# A nanobody interface with a COQ10 START domain protein

The target was the coenzyme Q-binding protein COQ10 START domain-containing protein from Pseudomonadota.

Target sequence: MDKEIKFSKVLNVSQKKAFEVVSNFEKYKEFIPGCKNSSLIERKHSVEVGCLEFNILGKEYYIESKNILSEDSIEINQIKGPFENFKGTWMVKKENDDSCKIDFHASFRLPFLLNALTPQPLIDKFSNVVIDSFIKRVI

Starting nanobody, numbered sequentially along the chain: QVQLQESGGGLVQAGGSLRLSCAVSGITYTIDIFYWYRQAPGKQRELVAIIAEDGTTYYADSAKGRFTISRDNTKNTVYLQMDNLKPEDTAVYYCNAVYLFDSYWGQGTQVTVSS

In silico complex, binder last:
């Protein structure tokens, strides 16, 4: 059973500033709740491979992702980690010089045990806290 | 200040039963997941049972059929009913309560099963 995260908000900050925050993977450990470590493994042009170590629901996880960046978007694909069929996307569109619209969408499937213990309302509760941390970092 | 109070441990004869409890105080929210772990002398801490907010449970193989985890969300309290106890169940039992990214541990309660 797939889980989903959707978020959309207009912020009174420049597109460039907002994109710098969401794209700076190595700094996630500084402000994302539960993120114990974040590091870059490889960068080639618009493609980055990075890893995260985080603690969620009392368990530690290791995730490795391949991120494909454009001027206004990031496509996130899991290489290693607990999720099945993970797909994630940031979109940061310019509204004017001093505002932008941030969209985030992710869908994934959890292994059987984690799926049974992590219903969609709990996913929503976690994602709201994480998203608020991104917003606070941007503004 | 969040506090966990574990109780119900003690000495019991093999084949007997104990009921552990762990109450969380100092919070205004419902705990997402409770874990019971145990640690015998000289061994690593091992998972015994899990219960989520909606009552979904998981049991380690060593606990299946003998132990029952339950919770009372209005009291933020988790229970572990342990039946048909064996000497190898002797350990310190730990309650772990988790809310989002926050994890709280009890001090542990000793369970000793004599033959």

Every structure and binding outcome here came from prediction rather than measurement.

## CDR3 and the neighbouring loops

Under Y58→D and F101→T, the interface was predicted to become weaker than in the starting design, the first parent. In CDR2, Y58 had rested on target L113, while F101 in CDR3 had sat among target P33, G34, I56, F126 and V129. The mutant could not be placed reliably. Small polar side chains probably suited these nonpolar surfaces poorly, though neither change was tested alone.

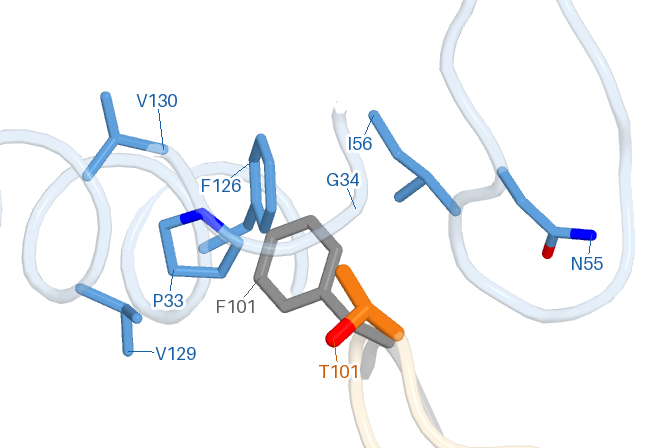
F101→T near target P33, G34, I56, F126 and V129, with the old side chain gray, the new one orange and target residues blue. Throughout, dashed lines are the polar contacts of just the one model drawn; the text follows the consensus of the predictions, so the two can differ.

D32→S, A52→R and F101→R, applied to the parent, yielded a far looser predicted binder. D32 in CDR1 had formed a salt bridge with target K125 and leaned on L122, whereas A52 in CDR2 had only grazed target L117. No dependable binding geometry emerged. Losing the charge pair and putting arginine into the hydrophobic site of F101 were both plausible costs.

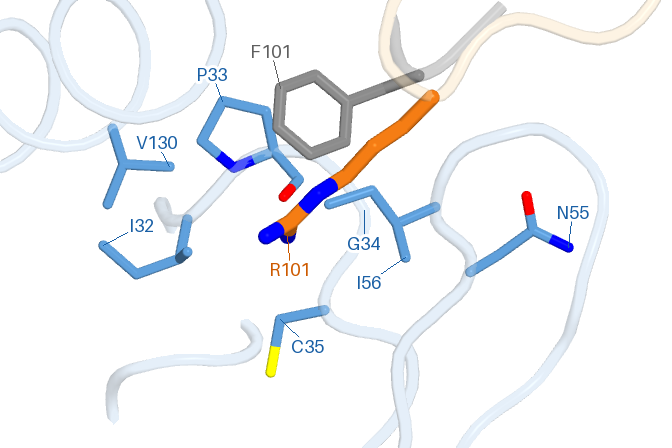
F101→R, overlaid on the parent's pose, near target P33, G34 and I56.

Under T56→I, V98→P and L100→G, predicted affinity went down sharply. In CDR3, V98 had lain against target L57 and G58, and L100 against target K125 and F126. T56 in CDR2 had just brushed target A116 and L117. The mutant's position was uncertain, but glycine removed a packing side chain and proline may have distorted the loop.

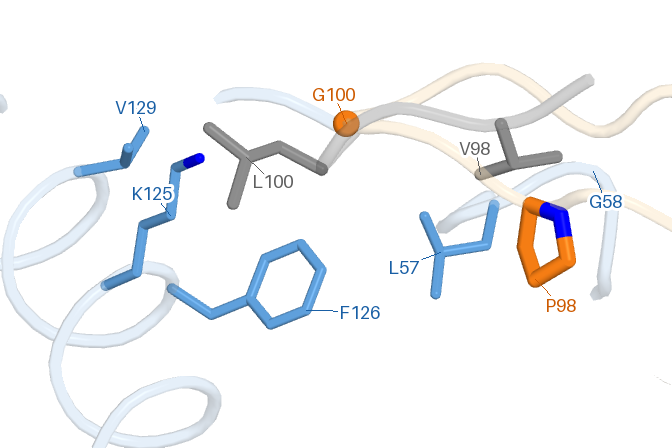
L100→G and V98→P near target L57, G58, K125 and F126.

## The face toward target K59, L113 and L117

In the mutant with Y35→M, I50→M and Y58→R, interaction with the target was predicted to be strongly disfavoured. Y35 in CDR1 had hydrogen-bonded to the backbone of target L57 and rested on K59, while I50 in CDR2 had met target L117. Modelling gave no trustworthy complex. Loss of the Y35 hydroxyl, or the new charge beside target L113, could have contributed.

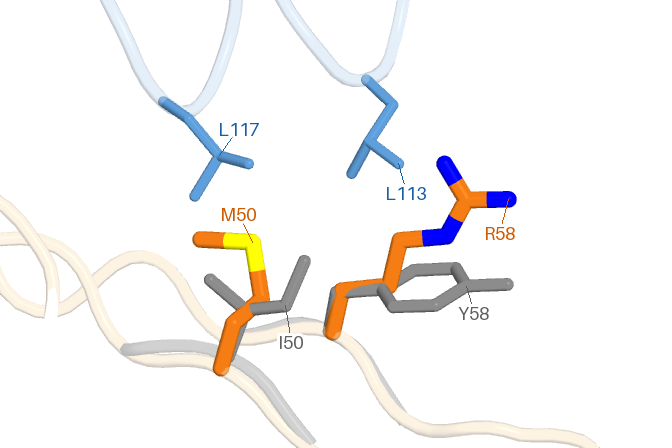
Y58→R and I50→M, overlaid on the parent's pose, near target L113 and L117.

The mutant carrying Y35→H, I50→K and L100→F was flagged as far down in predicted affinity. It too lacked a reliable placement. Lysine brought a charge to where isoleucine had met target L117, and histidine may have been too short to reach the backbone of target L57. The effect of phenylalanine could not be separated from these.

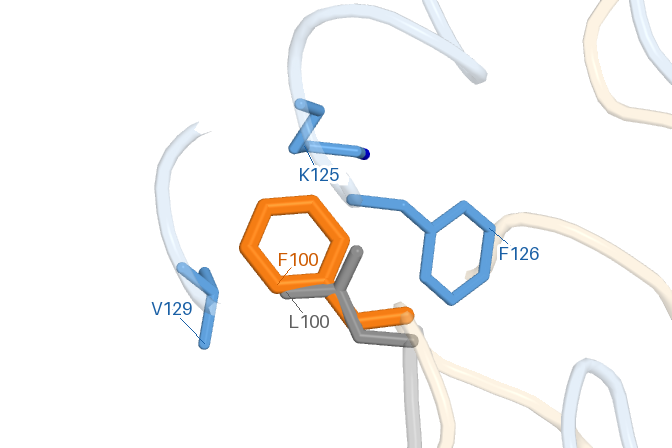
L100→F, overlaid on the parent's pose, near target K125, F126 and V129.

## CDR3 between target L57 and F126

Under V98→A and L100→M, the interface was predicted to become stronger, and this mutant became the parent. A98 stayed against target L57 but left G58. M100 kept leucine's contacts with target K125 and F126, reached V129, and formed a backbone-to-backbone hydrogen bond with target L57. Binder D32 also shifted from target L122 to L57. A smaller residue at 98 and a longer, flexible one at 100 may together have let the loop settle closer.

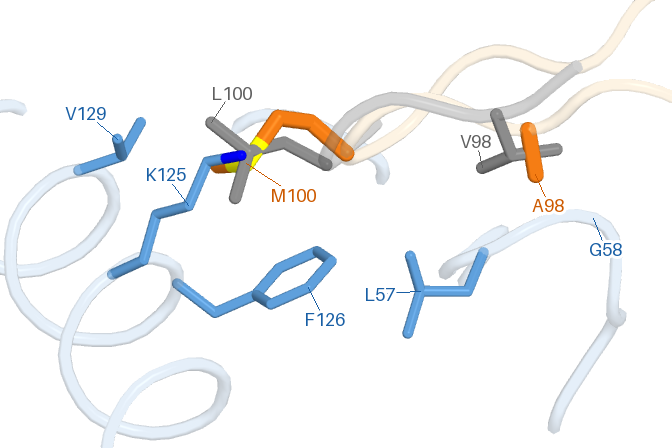
L100→M and V98→A near target L57, G58, K125, F126 and V129.

I33→R and F101→L, applied to this parent, yielded a much looser predicted binder. I33 in CDR1 had rested on target L57, and the mutant found no convincing docked position. Arginine was probably a poor partner for that leucine, while L101, though hydrophobic, may have underfilled the space occupied by the phenyl ring.

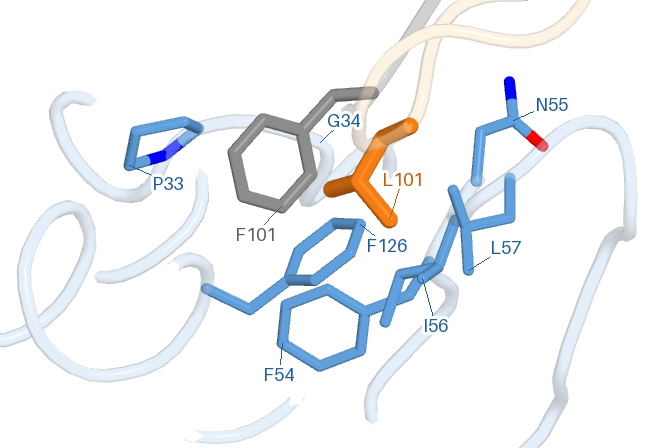
F101→L, overlaid on the parent's pose, near target P33, G34, I56 and F126.

Under Y58→W, M100→V and F101→I, predicted affinity fell steeply. W58 still met target L113, V100 kept methionine's partners, and binder D32 regained target L122. I101, however, held only target P33, G34 and F126, losing I56 and V129. That suggested the missing ring as the main cost, without isolating it.

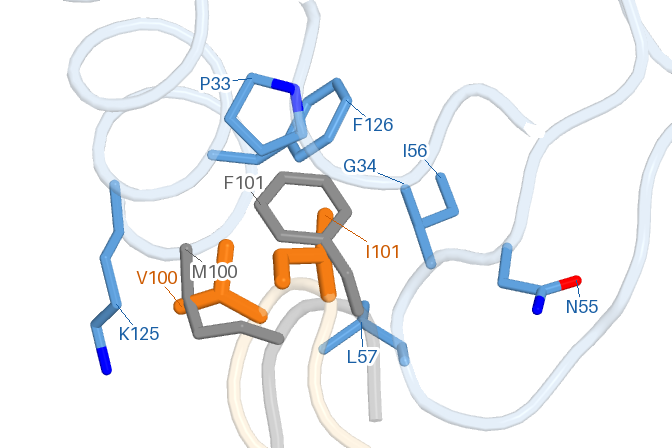
F101→I and M100→V near target P33, G34, I56, L57, K125 and F126.

## CDR1 and CDR2 along the target helices

With D32→E, I33→M and T56→V, interaction with the target was predicted to be favoured, and all three changes were carried forward. E32 preserved the salt bridge to target K125 and the contact with L57. M33 reached target L117 as well as L57, and V56 settled against L117, which threonine had only brushed. Fuller nonpolar cover of this helical leucine was a likely explanation.

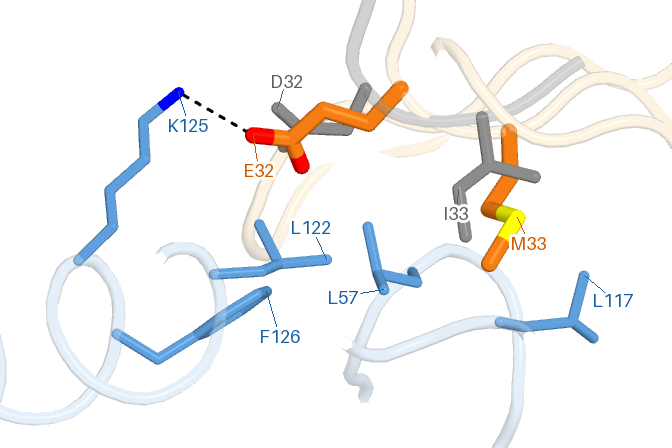
D32→E and I33→M near target L57, L117, L122 and K125.

The mutant carrying D54→E and Y58→H registered a rise in predicted affinity and became the parent. In CDR2, D54 had made no consistent contact, and E54 only grazed target P119. H58 lay on target L113 as tyrosine had. These contacts did not explain the gain.

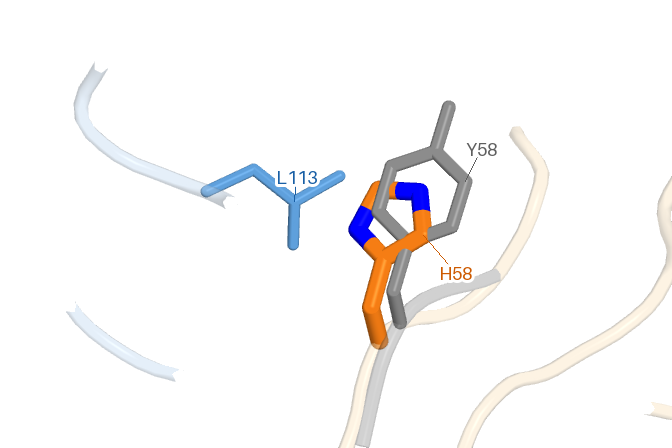
Y58→H beside target L113.

Under E32→Y, Y35→F and Y99→S, the interface was predicted to become much weaker. Y32 lay against target L57 and L122, as E32 did in this parent, but lost the salt bridge to K125. F35 lost the hydrogen bond to target L57 and the packing on K59. Y99 in CDR3 had both pressed against and hydrogen-bonded to target K125, whereas serine merely skimmed L57 and G58. Binder F101 also lost target I56. Removing these polar anchors together probably loosened the fit.

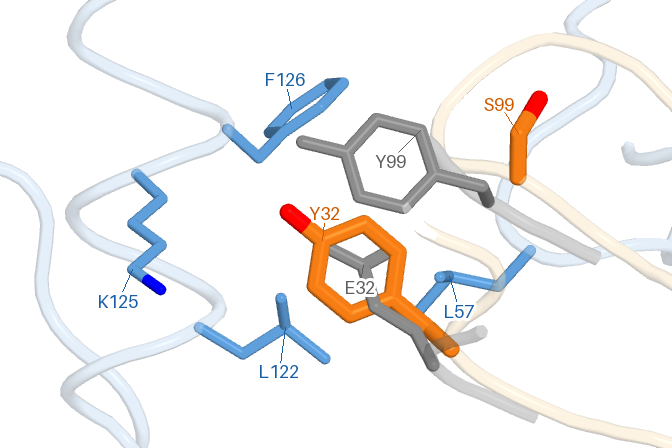
E32→Y and Y99→S near target L57, L122, K125 and F126.

M33→L, H58→Y and M100→L, applied to the parent, yielded a looser predicted binder. L33 touched target L57 and L117, where M33 by now touched only L117, and Y58 kept target L113. L100 retained the backbone hydrogen bond but lost target V129, and binder V56 came away from target L117. The hydrogen bond therefore did not require methionine, and the lost packing may have accounted for the decline.

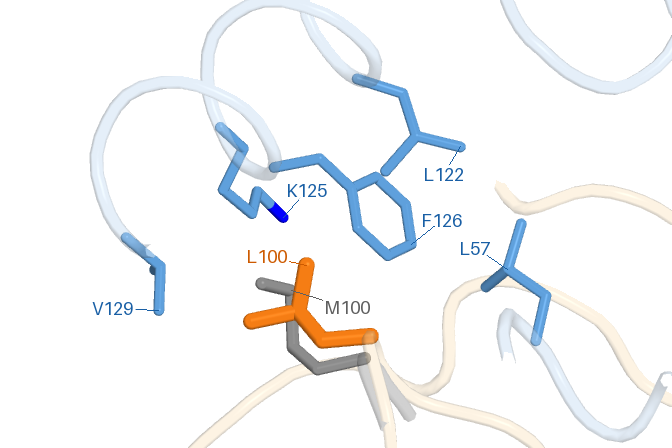
M100→L near target L57, K125, F126 and V129.

## Around target K125, F126 and V129

Under I50→T, Y99→H and F101→Y, predicted affinity dropped sharply. T50 still met target L117, but H99 lost the hydrogen bond to target K125 and scarcely reached it. Y101 gained a hydrogen bond to the backbone of target F126 while losing V129. The new bond evidently did not offset the combined costs, and the hydroxyl may have displaced the ring.

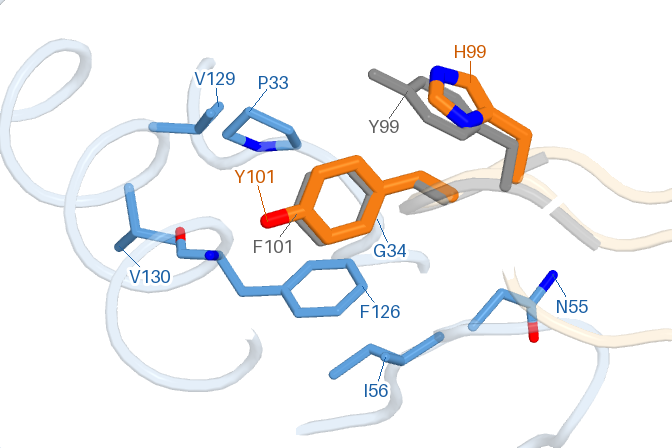
F101→Y and Y99→H, with target P33, G34, I56, F126 and V129.

With E54→D and M100→D, interaction was predicted to be heavily disfavoured. No reliable complex was obtained. E54 had hardly touched target P119, and earlier parents had tolerated aspartate there. The likelier cause was D100, which put a short, charged side chain where methionine had met target F126 and V129, even with K125 nearby.

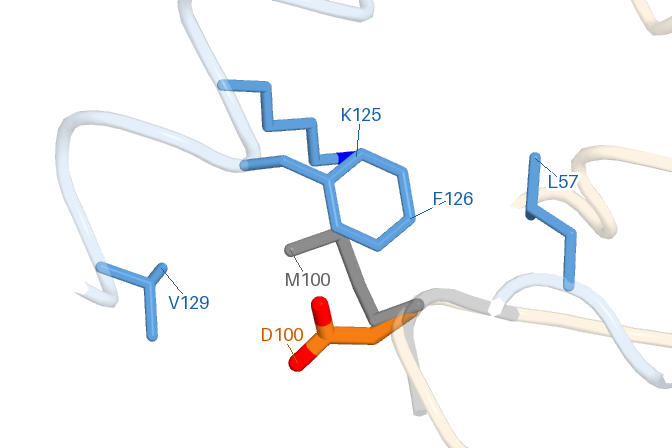
M100→D, overlaid on the parent's pose, near target L57, K125, F126 and V129.

The mutant carrying Y35→T and Y99→R came out far lower in predicted affinity. T35 hydrogen-bonded to target K59 instead of the L57 backbone. R99 left target K125, perhaps through charge repulsion, and only skimmed L57 and G58. Elsewhere, binder E32, M100 and F101 lost target L57, V129 and I56, respectively, suggesting that one or both tyrosines had helped seat the loops.

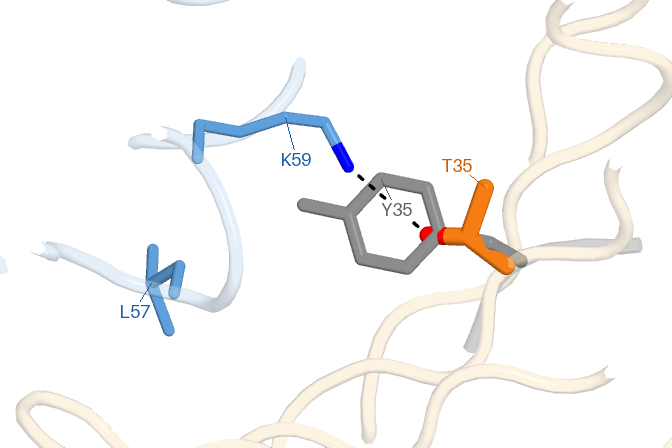
Y35→T near target L57 and K59.

Under Y99→M, M100→G and F101→I, the interface was predicted to become far weaker. The mutant could not be positioned with confidence. It lacked the hydroxyl-bearing ring that had held target K125, the methionine that had spanned K125, F126 and V129, and the ring that had reached target I56. Together these losses probably removed much of the grip of CDR3.

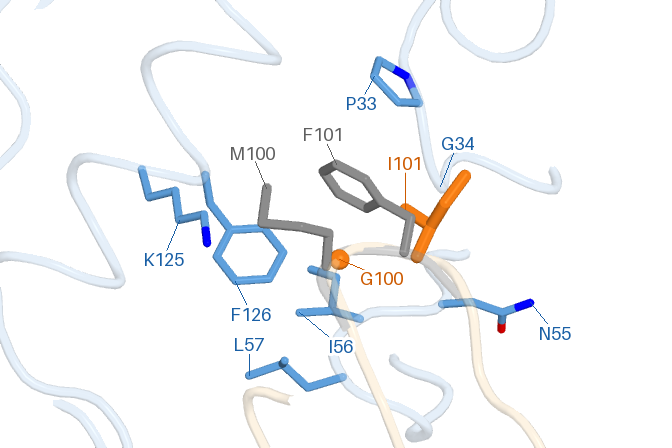
F101→I and M100→G, overlaid on the parent's pose, near target P33, G34, I56, L57, K125 and F126.

## The whole interface

The best design was the parent carrying D32→E, I33→M, D54→E, T56→V, Y58→H, V98→A and L100→M. It was predicted to bind far better than the starting nanobody, with a confidently modelled interface.

Final sequence: QVQLQESGGGLVQAGGSLRLSCAVSGITYTIEMFYWYRQAPGKQRELVAIIAEEGVTHYADSAKGRFTISRDNTKNTVYLQMDNLKPEDTAVYYCNAAYMFDSYWGQGTQVTVSS

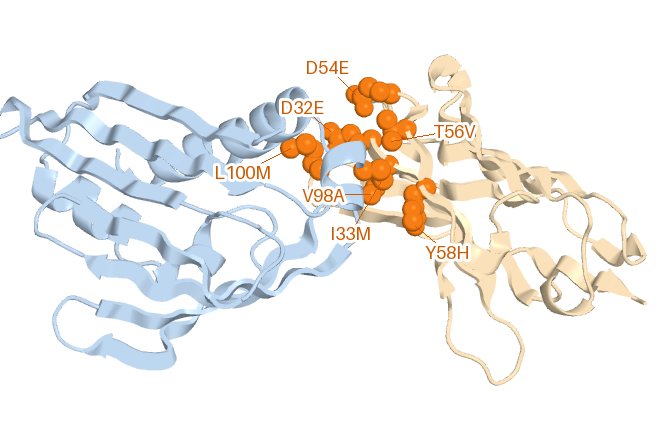
The final complex, with the target pale blue, the binder pale orange and side chains that differ from the start as orange spheres.

In CDR3, the predictions favoured phenylalanine at 101, set among target P33, G34, I56, F126 and V129. Every mutant that replaced it fared worse, although each carried other changes too. They also favoured a small A98 paired with a flexible, nonpolar M100 that reached target V129 and bonded through its backbone to L57.

Around this core, the preferred polar anchors were an acidic residue at binder position 32 and tyrosine at 99, both engaging target K125, and tyrosine at 35 for the target L57 backbone. Framework Y37 hydrogen-bonded to target K59 but was never varied. Nonpolar M33, I50 and V56 covered target L117, and a ring at binder position 58, histidine in the best design, lay on target L113.

The predictions argued against charges facing these hydrophobic patches, glycine or proline in the contacting part of CDR3, and giving up Y35, Y99 or F101. Because changes always came in groups, these preferences were firmer for the combinations than for any single residue.